The target is a helix-turn-helix domain protein from Bacillales.

Target sequence: MRVLIKLDKILNERDMSQHELSRLTGIRQPSVNEMCRNQTQRLPLDNLAKICEVLECDISDVLELKRD

Starting nanobody (both chains numbered sequentially): QVQLQESGGGLVQAGGSLRLSCAASERISDFYSMGWFRQGPGKEREFAAAINIKYGIIYYADSVKGRFTISRDNDKNTVYLQMNSLKPDDTAVYYCAAKRYPSGYYSKYEEAYDYWGQGTQVTVSS

The two are predicted to dock like this:
């Protein structure tokens, strides 16, 4: 099993740039980019909470447990 | 008890403009989001526009983007929908809605909203 980060999908659906999300959440642009590319090794819980608050979504919209 | 009252509806010719108002019984700064939904004849209610009060994020349905503008006046506890270049397809009852707290529901979805106005009729003739 692996965790998929769906942040890029949500941003596309909302017509929101990575830069705008970085500005609204306070998360550094490179970290936002790494999450969108599923290249991040860590996802701090505070960042996850801020993303969900700004994007008006639940953790399950951002993260998906994939069966391999 | 939160009350929302829409006004500004009416009959207008195609190409015309109307401005809808939604007056809240409390400070709109106490809401997380406010929005406008509409229900045309024989149709399901659909999203038109919303404003996330906390973050200042504004959303529009594709069908109204560029023609409608949502705004607010905190001093009057009112959210506005300026509707320009109106088309017959814009004919609907327009509902104001408000959401006090963040939720797992996106502000474009009806399920996100806890409080609803009674609606105001907008009729656009050809």
């Amino acid at each position: 099993m692996r965790v998929l980060i769906k942040l890029d999908k949500i941003l596309n659906e909302r017509d929101m740039s990575q830069h705008e999300l970085s500005r609204l959440t306070g998360i550094r642009q490179p970290s936002v980019n790494e999450m969108c590319r599923n290249q991040t090794q860590r996802l701090p819980l505070d960042n996850l909470a801020k993303i969900c608050e700004v994007l008006e979504c639940d953790i399950s919209d951002v993260l998906e447990l994939k069966r391999d | 008890q939160v009350q929302l009252q829409e006004s500004g509806g009416g009959l207008v010719q195609a190409g015309g403009s109307l401005r809808l108002s939604c007056a809240a019984s409390e400070r709109i700064s106490d809401f997380y989001s406010m929005g406008w939904f509409r229900q045309g004849p024989g149709k399901e209610r659909e999203f038109a526009a919303a404003i996330n009060i906390k973050y200042g994020i504004i959303y529009y349905a594709d069908s109204v983007k560029g023609r409608f503008t949502i705004s607010r006046d905190n001093d009057k506890n009112t959210v506005y929908l300026q509707m320009n270049s109106l088309k017959p397809d814009d004919t609907a009852v327009y509902y104001c809605a408000a959401k006090r707290y963040p939720s797992g529901y996106y502000s474009k979805y009806e399920e996100a909203y806890d409080y609803w106005g009674q609606g105001t009729q907008v009729t656009v003739s050809s």

Every structure and outcome here comes from computational prediction, and nothing has been measured in a lab.

## Candidate 1: Y106W

The nanobody carrying Y106W in CDR3 is predicted to bind about as well as its parent, the starting design. That parent has no reliable docked arrangement, so there are no old contacts to compare. The larger tryptophan ring rests against target R14, but this brings no clear gain and the edit is not kept.

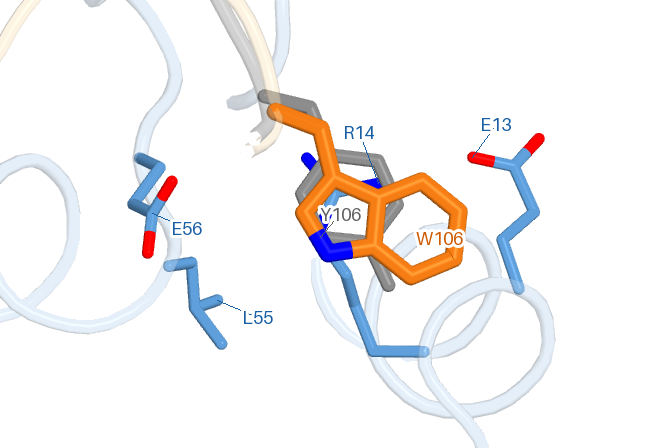
Y106W near target E13, R14, L55 and E56, with the old side chain in gray, the new one in orange and target residues in blue. Here and below, any dashes link polar atoms that lie close in one sampled model; the text counts only contacts that most of the models share.

## Candidate 2: N52P

For the N52P variant, in CDR2, predicted binding is worse. Proline removes asparagine's hydrogen-bonding amide and restricts the backbone, either of which could matter. Neither version docks convincingly, though, so contacts can't settle the cause.

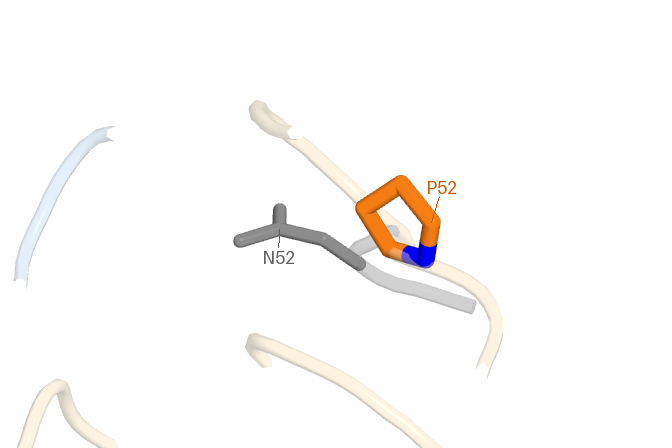
N52P, with the old binder laid onto the new pose and no target residue close enough to draw.

## Candidate 3: Y106E

Y106E weakens predicted binding. It replaces an aromatic ring in CDR3 with a negative charge. Since tryptophan is tolerated here, the position may prefer a ring or dislike an acid, but there is no trustworthy pose to check that against.

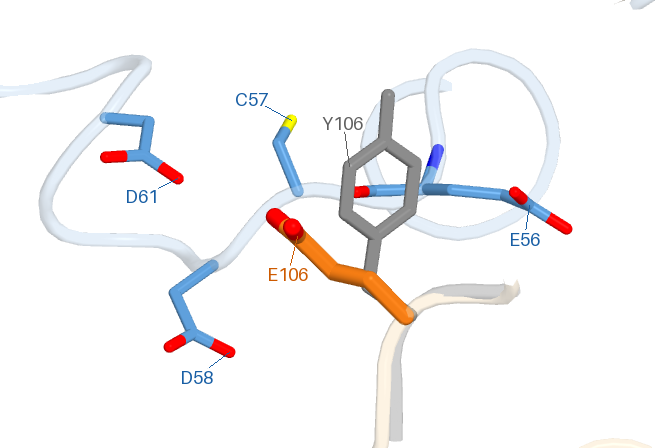
Y106E, with the old binder laid onto the new pose, near target E56, C57, D58 and D61.

## Candidate 4: A112G

With A112G in CDR3, the binder is expected to roughly match the parent. Removing the methyl group allows more backbone freedom, yet the placement on the target stays uncertain. The starting design remains the parent.

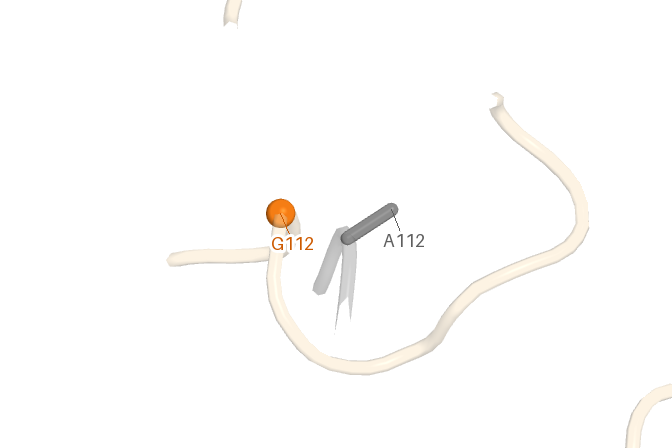
A112G, with no target residue close enough to draw.

## Candidate 5: Y32F

The Y32F variant is computed to bind better. This CDR1 edit removes only a hydroxyl, and where the parent has no dependable pose, F32 now packs against target E53 and E56.

Glutamate has a short hydrocarbon stretch behind its charged tip, which a ring can lie against. Phenylalanine may fit there without the cost of burying a hydroxyl. Y32F becomes the parent.

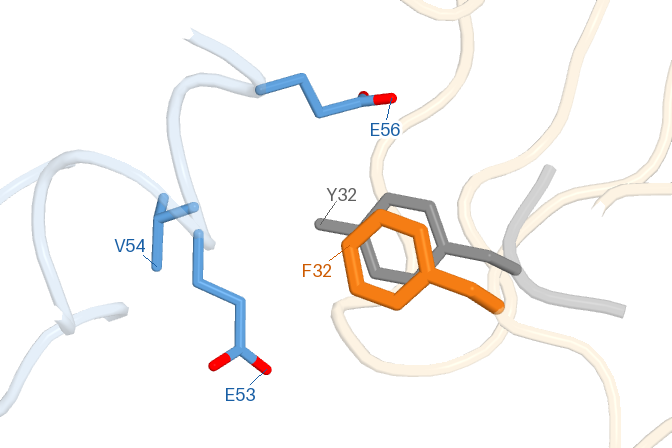
Y32F beside target E53, V54 and E56.

## Candidate 6: Y105L

Y105L strengthens predicted binding. Both the tyrosine and the leucine at this CDR3 position only graze target E56, so direct contact doesn't explain the gain.

The differences lie elsewhere: binder Y59 now packs on E56, while binder K99 loses its salt bridge to it. The smaller side chain may let the loops settle differently around that glutamate. Y105L is carried forward alongside Y32F.

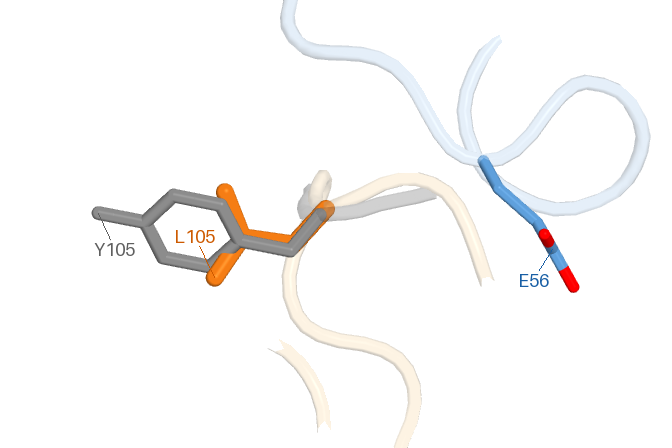
Y105L beside target E56.

## Candidate 7: F32K

The binder carrying F32K falls far below the parent in predicted binding. The packing of F32 on target E53 and E56 gives way to a complex with no reliable pose. Lysine looks like a natural partner for glutamates, but a flexible, charged chain apparently can't replace the flat surface of this CDR1 ring.

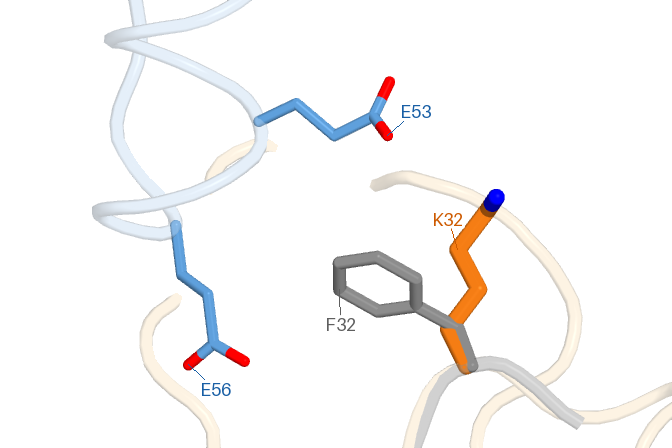
F32K, with the variant laid onto the earlier design's pose, near target E53 and E56.

## Candidate 8: N52R

For N52R, the modelled interface binds much worse. In the parent, N52 in CDR2 hydrogen-bonds to target E56. Arginine packs on E56, forms a salt bridge with it and hydrogen-bonds to the backbone of target E53 and V54. Binder K99 also regains its salt bridge, and binder Y106 gains packing on E56.

However, Y106 loses its backbone-to-backbone hydrogen bond with E56, and binder Y59 no longer packs there. The long side chain probably disturbs a fit that is worth more than the added contacts.

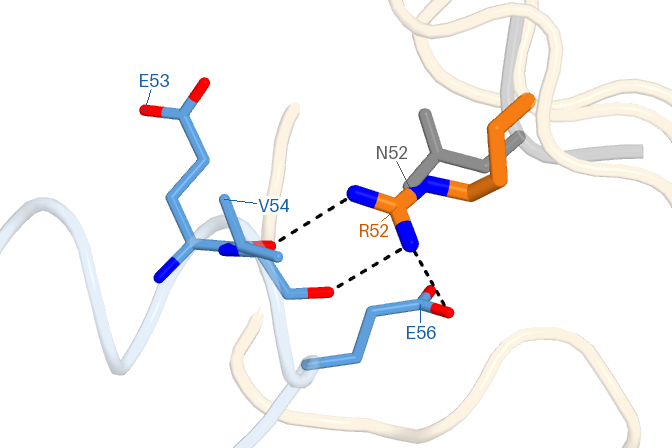
N52R beside target E53, V54 and E56.

## Candidate 9: S107I

S107I sharply weakens predicted binding. S107 in CDR3 hydrogen-bonds to target E56 through both its backbone and its hydroxyl, whereas isoleucine only packs against it. Binder Y59 loses its hydrogen bond and packing with E56 too.

A salt bridge from binder K99 to E56 and a backbone bond from binder G104 to target D58 don't compensate. The likely problem is a bulky, nonpolar group where the carboxylate needs hydrogen-bond donors. The serine stays.

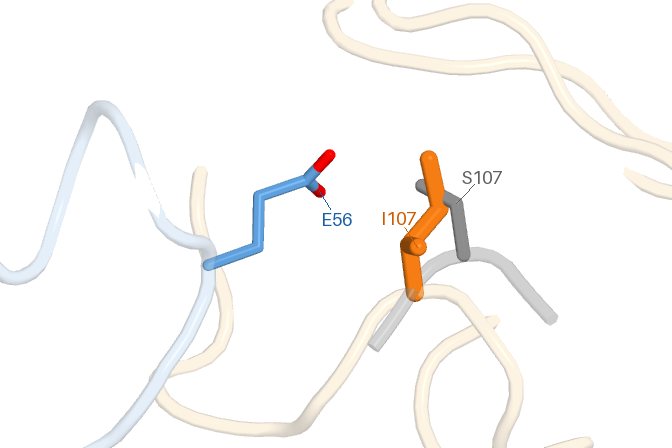
S107I beside target E56.

## Candidate 10: G104S

Carrying G104S in CDR3, the binder is predicted to perform about like the parent. Glycine only brushes target E56, C57 and D58, while serine packs on C57 and D58, and binder K99 gains a salt bridge to E56.

In exchange, E56 loses its hydrogen bond from binder N52, its packing with Y59 and its backbone bond with Y106. Gains and losses seem to cancel, and the edit is not kept.

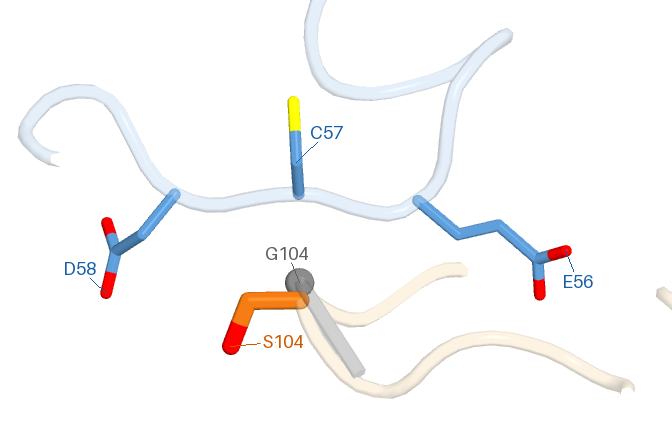
G104S beside target E56, C57 and D58.

## Candidate 11: F32R

The F32R variant is expected to bind far worse. As with lysine, the packing on target E53 and E56 is gone and the binder has no convincing placement. With tyrosine also behind phenylalanine, the best reading is that position 32 suits a nonpolar ring, however acidic its neighbors are.

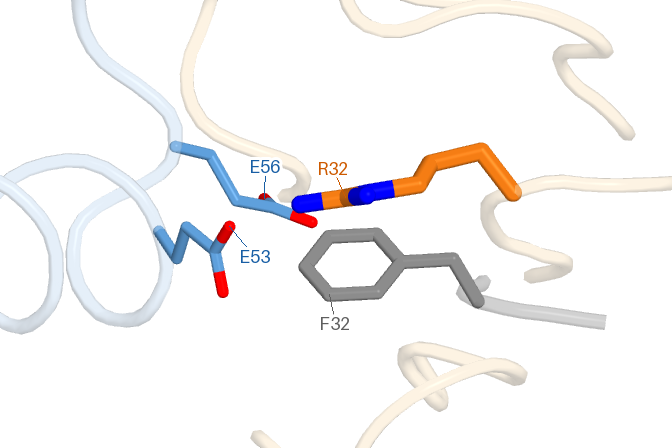
F32R near target E53 and E56.

## Candidate 12: K99R

K99R improves predicted binding. In the parent, this CDR3 lysine makes no consistent contact with the target, whereas arginine forms a salt bridge with target E56.

The charge is the same, but arginine reaches slightly farther and its flat guanidinium group pairs well with a carboxylate. Lysine's bridge in candidates 8 to 10 comes with losses elsewhere, and arginine seems to avoid that trade. K99R joins Y32F/Y105L in the parent.

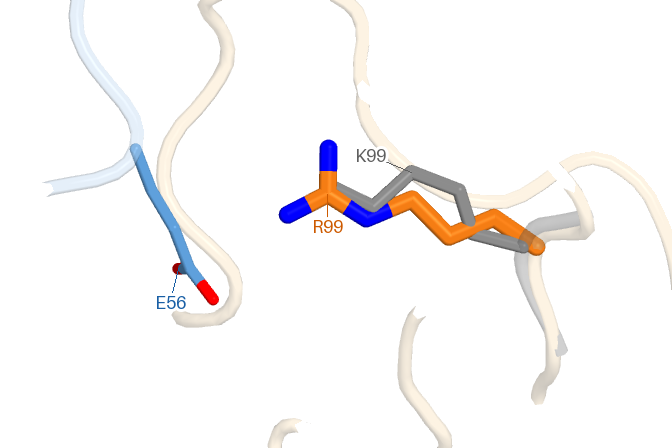
K99R beside target E56.

## Candidate 13: Y106W

On this parent, the binder carrying Y106W comes out ahead in predicted binding. Y106 packs on target R14 and makes a backbone-to-backbone hydrogen bond with target E56. Tryptophan keeps both and also packs on E56. Binder Y59 gives up its hydrogen bond to E56 and gains packing on R14.

The broader ring plausibly covers more of the surface between R14 and E56. The same edit makes little difference in candidate 1, which suggests it pays off only once other residues hold the binder in place. It is carried forward.

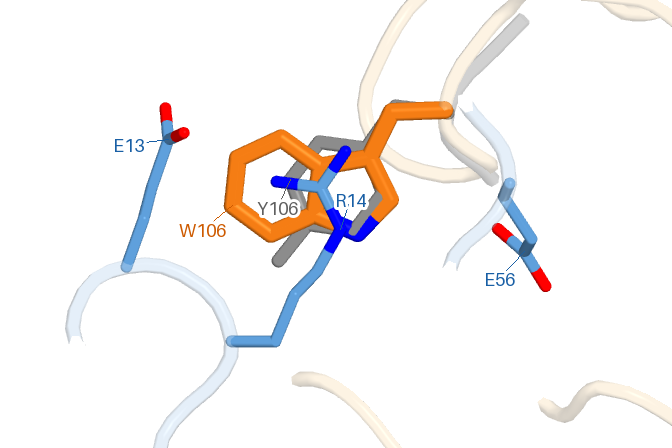
Y106W beside target E13, R14 and E56.

## Candidate 14: N52R

For N52R on the updated parent, computed binding is again much worse. The asparagine's hydrogen bond to target E56 is lost, and this time no dependable pose remains. Together with the proline result, this suggests that the position needs a compact hydrogen-bond donor.

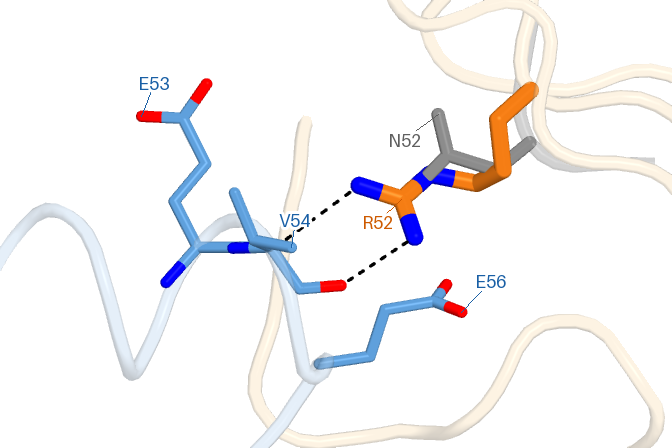
N52R near target E53, V54 and E56.

## Candidate 15: Y55D

Y55D greatly weakens predicted binding. Y55 in CDR2 hydrogen-bonds to target E53 and packs on E53 and V54, while the aspartate variant can't be placed with confidence. The edit removes the ring and puts a negative charge near a glutamate. Both probably hurt, though this candidate can't separate them.

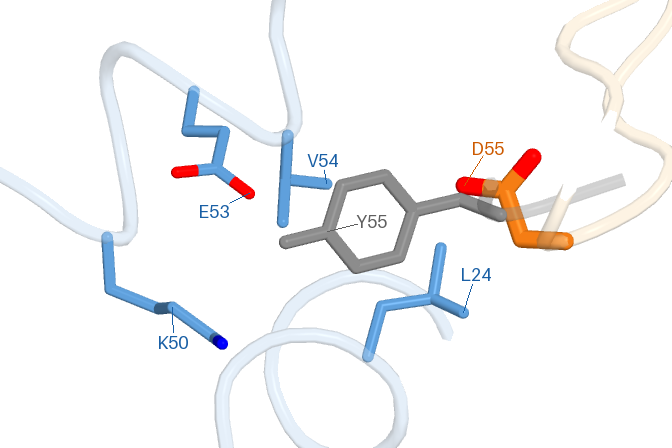
Y55D, with the variant laid onto the earlier design's pose, near target L24, K50, E53 and V54.

## Candidate 16: A112N

With A112N, the binder is predicted to underperform the parent. Neither alanine nor asparagine at this CDR3 position touches the target consistently, but binder R99 loses its salt bridge to target E56.

The effect is probably indirect, with the larger side chain shifting the loop or R99 itself. That fits the neutral result for glycine, albeit on a different parent. Alanine stays.

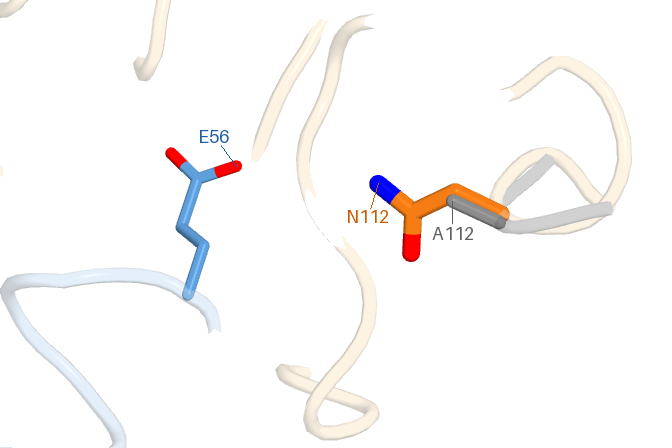
A112N with target E56.

## What the predictions favor

The best design is candidate 13, which carries Y32F/K99R/Y105L/Y106W. It is predicted to bind far better than the starting design, and its modelled interface is confident.

Final sequence: QVQLQESGGGLVQAGGSLRLSCAASERISDFFSMGWFRQGPGKEREFAAAINIKYGIIYYADSVKGRFTISRDNDKNTVYLQMNSLKPDDTAVYYCAARRYPSGLWSKYEEAYDYWGQGTQVTVSS

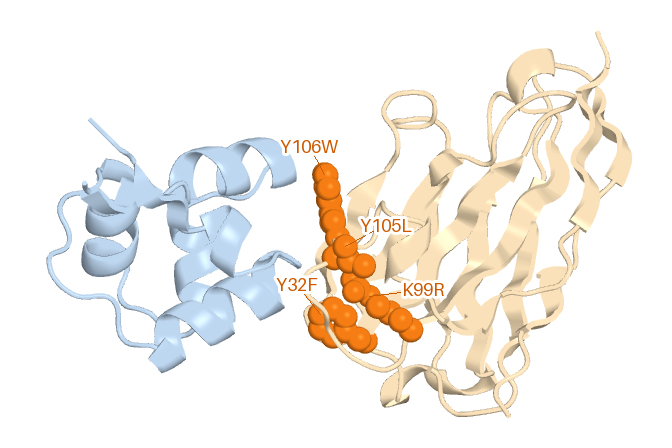
The whole final complex, with the target in pale blue, the binder in pale orange and side chains that differ from the start as orange spheres.

The predictions favor a binder built around target E56, which sits in a loop. They favor compact hydrogen-bond donors at binder positions 52 and 107, arginine at 99 for a salt bridge, and a backbone hydrogen bond from 106. Rings complete the site: phenylalanine at 32 packs on E53 and E56, and tryptophan at 106 packs on R14 and E56.

On the adjoining helix, binder Y55 supplies a ring for target E53 and V54 and a hydroxyl for E53. Binder K54 forms a salt bridge with E53, P102 packs on E53, I57 on M16 and L24, and Y59 on R14, although none of those positions is tested by an edit. At the margins, leucine is preferred to tyrosine at 105, and 112 seems best kept small.

The edits to avoid are positive charges at 32, arginine or proline at 52, a bulky hydrophobe at 107, and acids in place of the rings at 55 and 106. Although the site is acidic, the predictions favor a positive charge only where it reaches its partner without disturbing the surrounding packing and hydrogen bonds.